# Side-chain swaps in a nanobody against a STAS domain protein

The target is a STAS domain-containing protein from a Planctomycetota bacterium.

Target sequence: MNVSPVVQQEENGVHIVSFQHDQQGQANADLVLTYFANEFLPGTAGHRRLVIDLTGVLSLNSASLGPLVQKLREMHDLDGHLALTGVTSPALKEIFALTRFDKVFPIYATRAEAIAAVRGPANAK

Starting nanobody, numbered sequentially along the chain: QVQLVETGGGLVQPGGSLRLSCTASGFDFDFYVMTWYRQAPGKQRELVAVINPFKGLTNYTDSVRGRFTISRDNTKNMVYLQMNSLKPEDTAVYYCNVFLGNSWGQGTQVTVSS

In silico complex, binder last:
Amino acid sequence: MNVSPVVQQEENGVHIVSFQHDQQGQANADLVLTYFANEFLPGTAGHRRLVIDLTGVLSLNSASLGPLVQKLREMHDLDGHLALTGVTSPALKEIFALTRFDKVFPIYATRAEAIAAVRGPANAK
Amino acid sequence: QVQLVETGGGLVQPGGSLRLSCTASGFDFDFYVMTWYRQAPGKQRELVAVINPFKGLTNYTDSVRGRFTISRDNTKNMVYLQMNSLKPEDTAVYYCNVFLGNSWGQGTQVTVSS
């Protein structure tokens, strides 16, 4: 039985993807990359409110970044909402700055803020 | 497999212009960040320009900012680098790639000399 590092949750109508951490607070790099390459798009299909919590993820590669871009486009096409949190490691911040993902994705300091941002209808009039 | 074919290099005088082209295949181009790198003889390959596939946002190394413009055409799977106000220090082999990609083309030589 393979232990997946991926944790999927629902909170207040928001689908949340996060990763299990080791004793040092880090997600297993190979399992994270495999998840984004193979499981992320089908596993998050149809959710109009999505938070991806990258806490513990130290870096990403091209095979992981492509699916993130594709999900963002899918969410725009569905009038859905996507937010990131946990973009905290120096390497991950540099990747986001160089690629301008820091200007493309809504990124929040905490999971609670990201959830609030994608929930929307809580303040509908 | 990923294939990258760079063209458009040549010999040009200082202050001149060139337009480089890159044809990319073997991956779903529309979802990937594309880059230009360059490598002068005896030096490490360095990042020159980056273009995000979403909204076309760009980034540049400081030495080319304001002189070079990266662009892309997702319908043709092509990336371009417009190089203006060329200087002798821009002399290098220019490569395109996927950001953090491991597959490289042959590159295209740009030589700036009087």

All structures and binding outcomes here are computed predictions, not measurements.

1. Judged against the starting design, our first baseline, V33->Y/P53->Q is predicted to bind much more weakly. Binder V33 lies against target T99 and F101, while binder P53 touches V69 and hydrogen-bonds to R73 through its backbone. The variant has no reliable docked structure. Added bulk or the loss of proline's rigidity could be responsible, but the swaps cannot be separated.

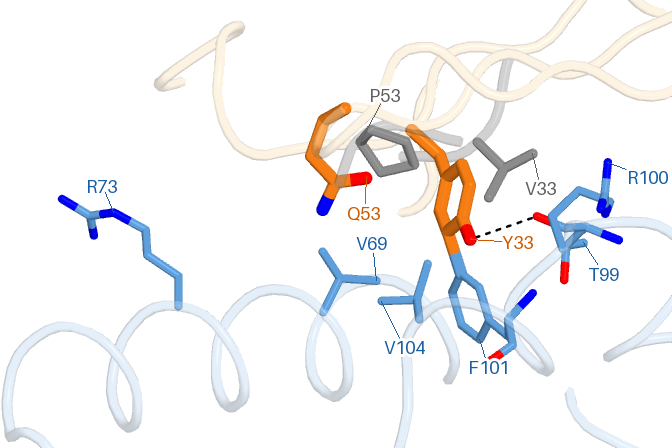
V33->Y/P53->Q near target V69, R73, T99 and F101, with old side chains gray, new ones orange and target residues blue. Each close-up shows one of several predicted models, with close polar atoms joined by dashes; only those that persist from model to model count as bonds in the text.

2. There is reason to expect that V33->M makes binding much weaker. No convincing complex emerges, and this time a single swap is responsible. Methionine is hydrophobic like valine but longer and more flexible, which suggests that the space beside target T99 and F101 suits a compact side chain.

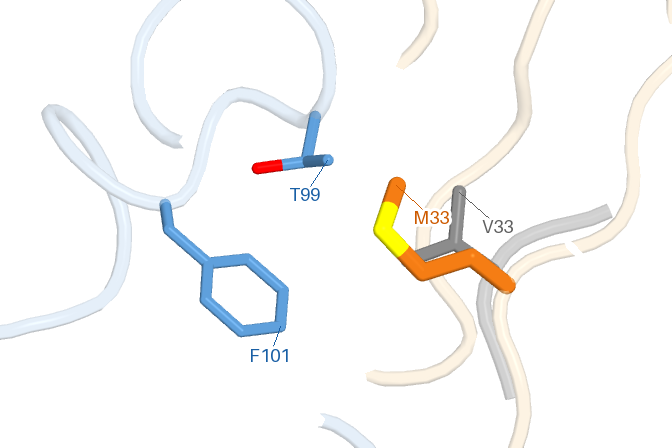
V33->M beside target T99 and F101.

3. For the binder in complex with the target, F31->N is a predicted gain in affinity. The phenylalanine in CDR1 rested on target G66, Q70 and R73. Asparagine sits against V69 and Q70 and hydrogen-bonds to Q70 and R73. Its amide probably helps by pairing with polar groups that phenylalanine could only cover. This variant becomes the baseline.

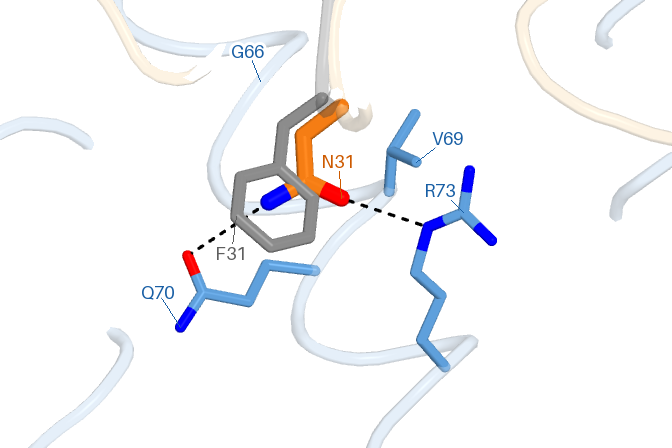
F31->N with target G66, V69, Q70 and R73.

4. Against the new baseline, N52->L/L100->D greatly diminishes predicted binding. Binder N52 hydrogen-bonds to the backbone of target T99 and touches F101; leucine cannot make that bond and contacts R100 and V104 instead. Binder L100 lay against target N61 and I95, whereas aspartate only grazes L60, N61 and S62. Binder N31 also loses target V69. Either the missing hydrogen bond or the lost hydrophobic contact could be costly.

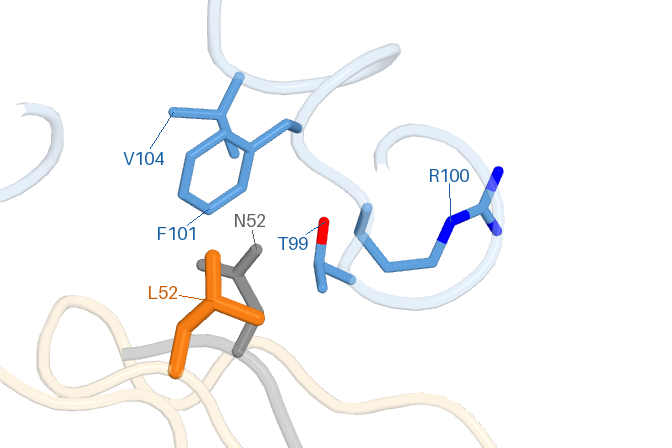
N52->L with target T99, R100, F101 and V104.

5. We can expect V50->S/F54->Y to weaken binding severely. Binder V50 only brushes target L98 and T99, while binder F54 nestles among V69, L72, R73 and V104. Both swaps introduce a hydroxyl near nonpolar surface, but with no dependable model of the complex, neither can be singled out.

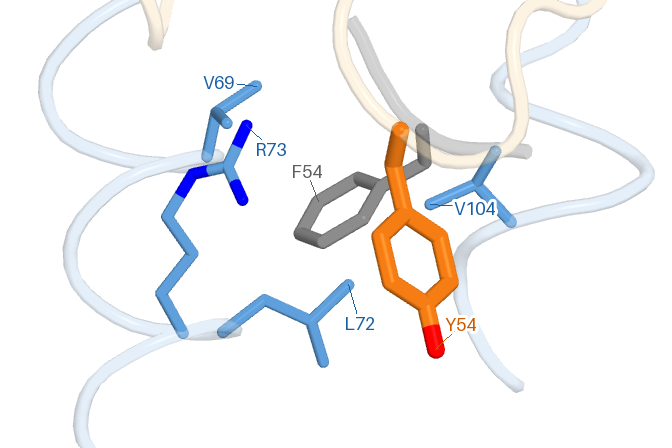
F54->Y laid onto the earlier design's pose, with target V69, L72, R73 and V104.

6. In the modelled complex, N59->K is a strongly affinity-reducing change. Binder N59 hydrogen-bonds to the backbone of target A97 and L98 and leans on R100. The variant finds no settled position on the target. Lysine probably cannot reproduce the short amide's bonding geometry, and it would bring a positive charge close to R100.

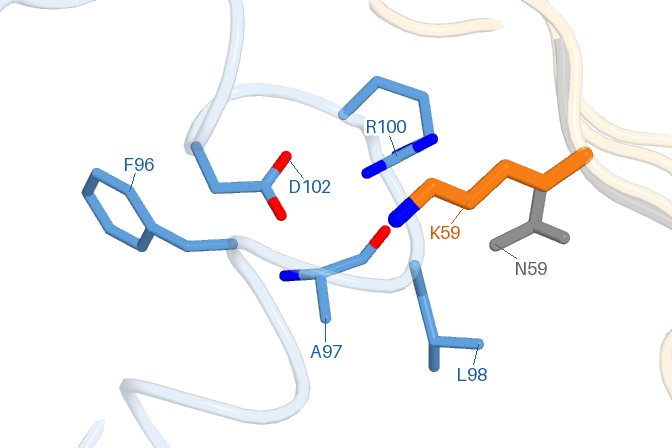
N59->K laid onto the earlier design's pose, near target A97, L98, R100 and D102.

7. Judged against the baseline, D30->E leaves predicted binding about the same. Binder residue 30 hydrogen-bonds to target R73 through its backbone both before and after the swap, so lengthening the acidic side chain seems to matter little. The baseline keeps D30.

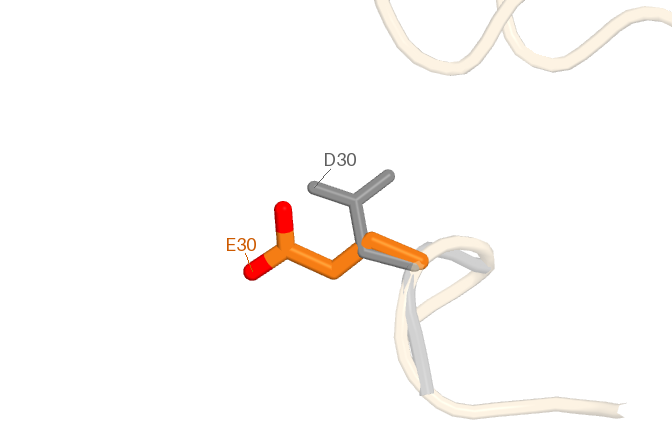
D30->E, with no target residue close enough to be drawn.

8. There is reason to expect that D30->T makes binding neither appreciably stronger nor weaker. The backbone bond to target R73 survives again, now without the negative charge. Together, the two variants suggest that this position contributes mainly through its main chain. D30 stays.

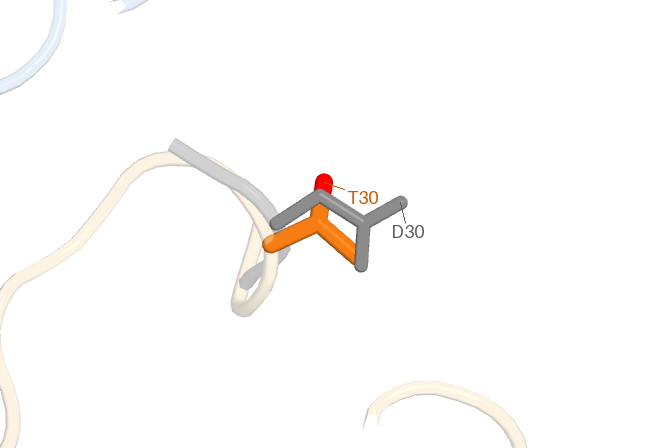
D30->T, with no target residue near enough to show.

9. For the complex, F54->Q/F99->Y is predicted to lower affinity sharply. Binder F54 covers target V69, L72, R73 and V104, and binder F99 in CDR3 fits against L65, I95, L98 and T99. The variant cannot be placed with confidence. A tyrosine hydroxyl may be unwelcome in the largely hydrophobic site around binder 99, though the loss of the ring at 54 confounds that reading.

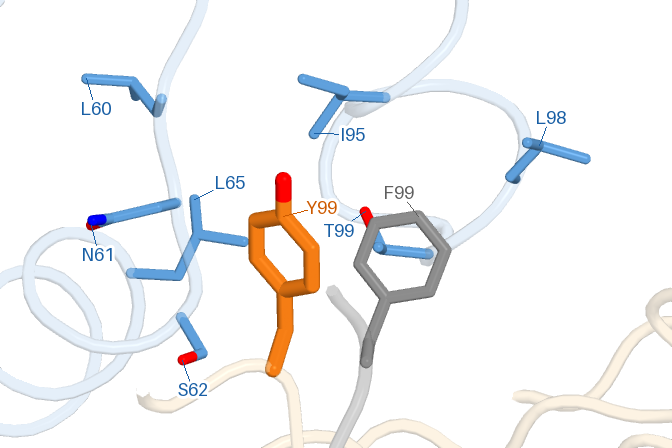
F99->Y laid onto the earlier design's pose, near target L65, I95, L98 and T99.

10. Relative to the baseline, N52->E confers far poorer predicted binding. No trustworthy complex is obtained. The amide of binder N52 can donate a hydrogen bond to the backbone of target T99, whereas a charged glutamate can only accept one and would sit beside nonpolar F101. Leucine in variant 4 also lacked a donor, so that bond is plausibly important.

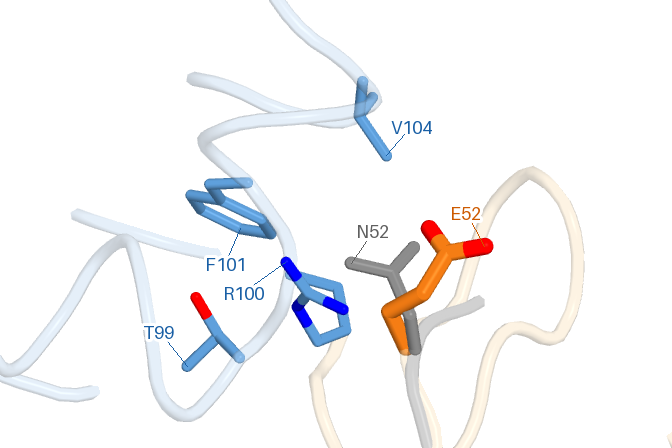
N52->E laid onto the earlier design's pose, with target T99, R100, F101 and V104.

11. We can expect V50->T/F99->L to make binding much weaker. Some contacts are new: binder T50 touches target L98 and hydrogen-bonds to its backbone, binder L47 also reaches L98, and the backbone of binder L99 bonds to target S62. However, L99 keeps only L98 from the site that phenylalanine filled. Binder N31, Y32 and L100 also lose target V69, G66 and I95, respectively. The added hydrogen bonds apparently cannot repay so much lost packing.

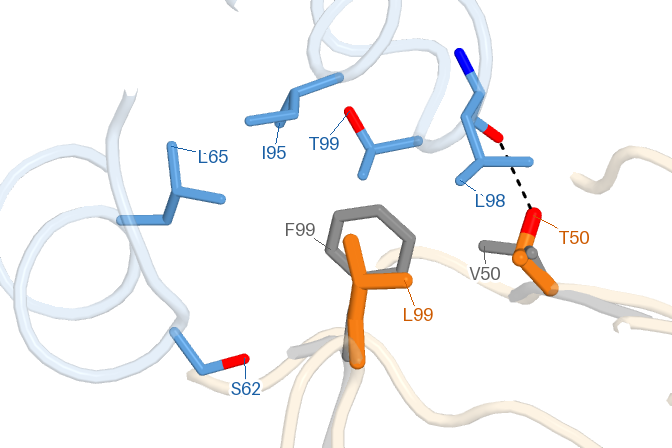
V50->T/F99->L with target S62, L65, I95, L98 and T99.

12. In the predicted complex, L57->Y/T58->K is roughly affinity-neutral. The larger tyrosine keeps leucine's contact with target R100 and extends to K103 and V104, while binder residue 58 only skims R100 in either form. Binder N31 picks up target G66. These extra contacts bring no clear benefit, and the baseline is unchanged.

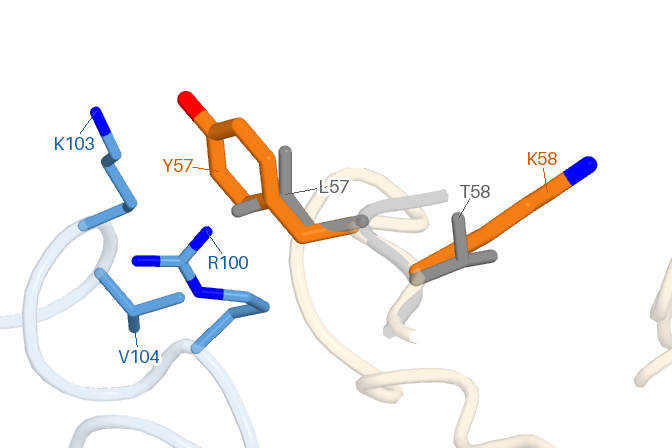
L57->Y/T58->K with target R100, K103 and V104.

13. Judged against the baseline, N59->W is predicted to impair binding heavily. As with lysine, no credible docked structure results. The bulky indole is unlikely to reproduce asparagine's bonds to the backbone of target A97 and L98. Two very different replacements have now fared badly, pointing to a need for a small amide here.

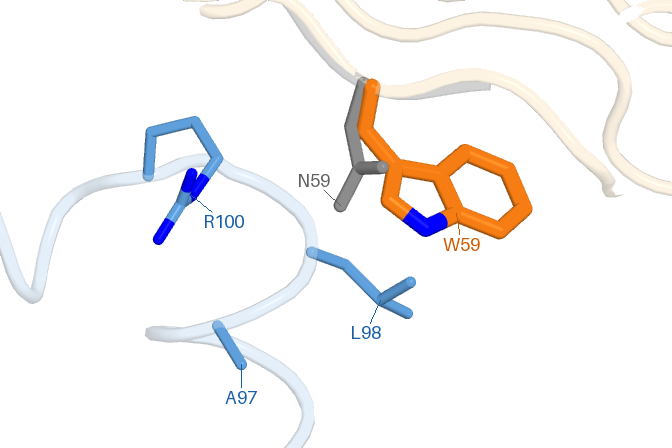
N59->W laid onto the earlier design's pose, with target A97, L98 and R100.

14. There is reason to expect that N31->Y/N52->E makes binding far weaker. The swaps replace the binder amides that bond to target Q70 and R73 and to the T99 backbone, and the docking is uncertain. Since N52->E did comparable damage alone, this variant says little about tyrosine at 31.

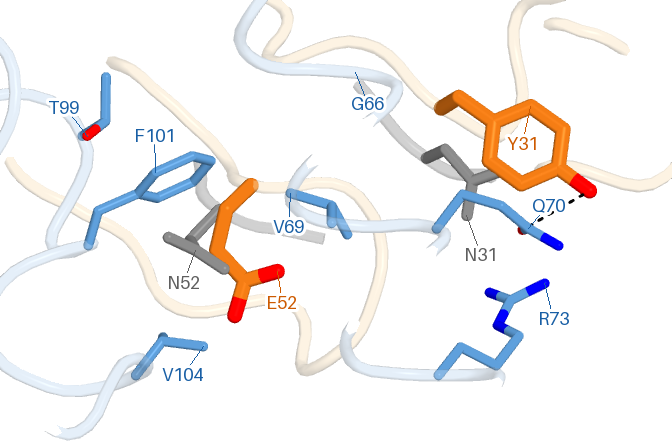
N31->Y/N52->E near target V69, Q70, R73, T99 and F101.

15. For the bound nanobody, N31->T/V33->Q is a large predicted loss of affinity, again without a reliable complex. Threonine may be too short to keep the bonds from binder N31 to target Q70 and R73, and glutamine puts a longer, polar chain beside target T99 and F101. Variant 2 makes position 33 a reasonable suspect, but neither swap is isolated here.

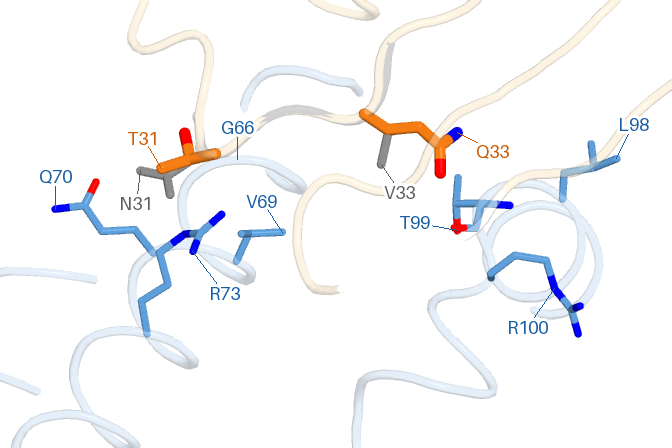
N31->T/V33->Q laid onto the earlier design's pose, near target V69, Q70, R73 and T99.

16. Compared with the baseline, Y32->M/K55->R confers improved predicted binding. Methionine rests on target G66, as tyrosine did. Binder K55 had no consistent target contact, and arginine only just reaches target H76. Meanwhile, binder N31 loses its hydrogen bond to target Q70. These contacts do not explain the gain, and neither swap can claim it alone. Both pass into the new baseline.

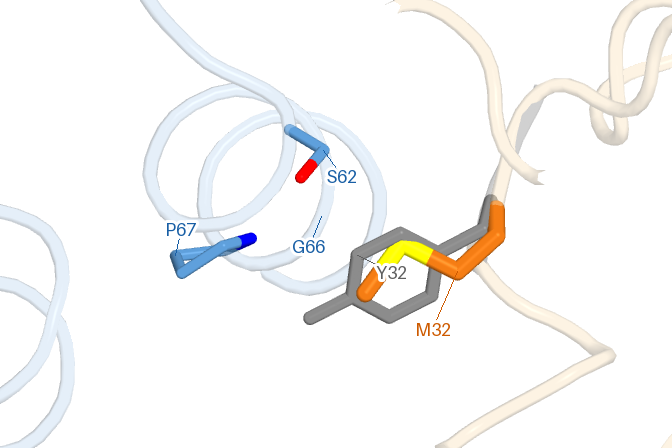
Y32->M with target S62, G66 and P67.

17. We can expect N31->Y/F54->E to make binding stronger. Tyrosine gives up asparagine's hydrogen bond to target R73 but spreads over G66, V69, Q70 and R73. Binder F54 had been touching target L72, R73, H76 and V104; glutamate lies along V69, R73 and V104 and forms a salt bridge with R73. Binder P53 loses its backbone bond to that arginine. The charge pairing, which neither tyrosine nor glutamine at 54 could offer, may combine with broader packing at 31 to outweigh the losses. Both swaps are kept, with their separate contributions unknown.

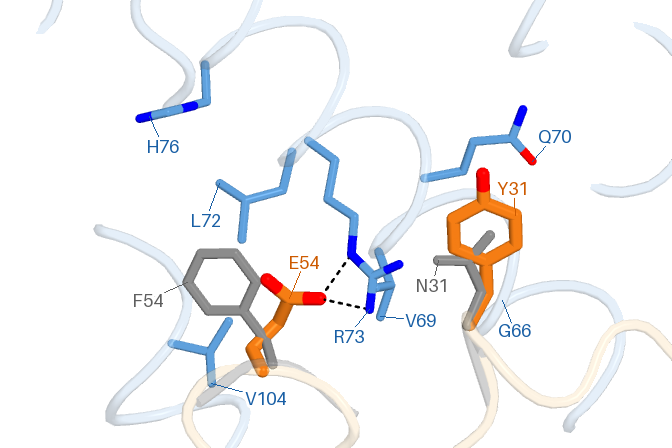
N31->Y/F54->E near target G66, V69, Q70, R73 and V104.

Variant 17 is the best design overall and is predicted to bind far better than the start, from which it differs by F31->Y/Y32->M/F54->E/K55->R. In its confidently modelled interface, binder M32 rests on target S62, and binder R55 hydrogen-bonds to the backbone of target K103.

Final sequence: QVQLVETGGGLVQPGGSLRLSCTASGFDFDYMVMTWYRQAPGKQRELVAVINPERGLTNYTDSVRGRFTISRDNTKNMVYLQMNSLKPEDTAVYYCNVFLGNSWGQGTQVTVSS

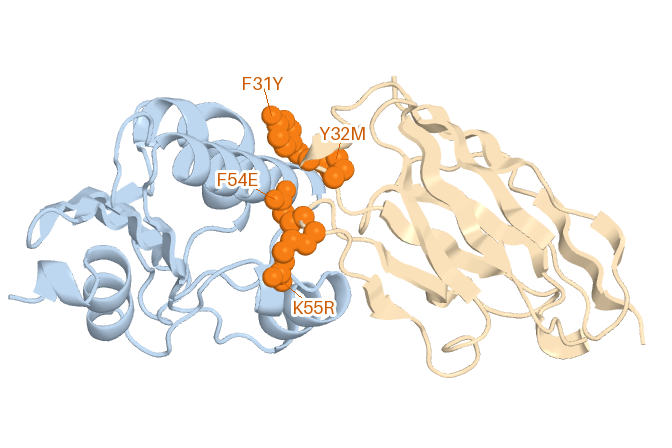
The whole final complex, with the target pale blue, the binder pale orange and side chains that differ from the start as orange spheres.

On this target, the predictions favor a compact hydrophobic valine at binder 33 against target T99 and F101, and phenylalanine at binder 99 against target L65, I95, L98 and T99, with binder L100 alongside on I95. They also favor asparagines at binder 52 and 59, whose small amides bond to the target backbone from A97 to T99. Longer or charged replacements for those asparagines, and longer chains at 33, are best avoided. The case for keeping binder V50, P53, F99 and L100 is less direct, because they changed only in paired swaps.

The room for improvement appears to lie mainly around the target helix bearing G66, V69, Q70 and R73. There the predictions favor either asparagine at binder 31 or, better, tyrosine at 31 together with glutamate at 54 to pair with R73, in a design that also carries M32 and R55. Binder positions 30, 57 and 58 tolerate the swaps tried but offer no clear predicted gain.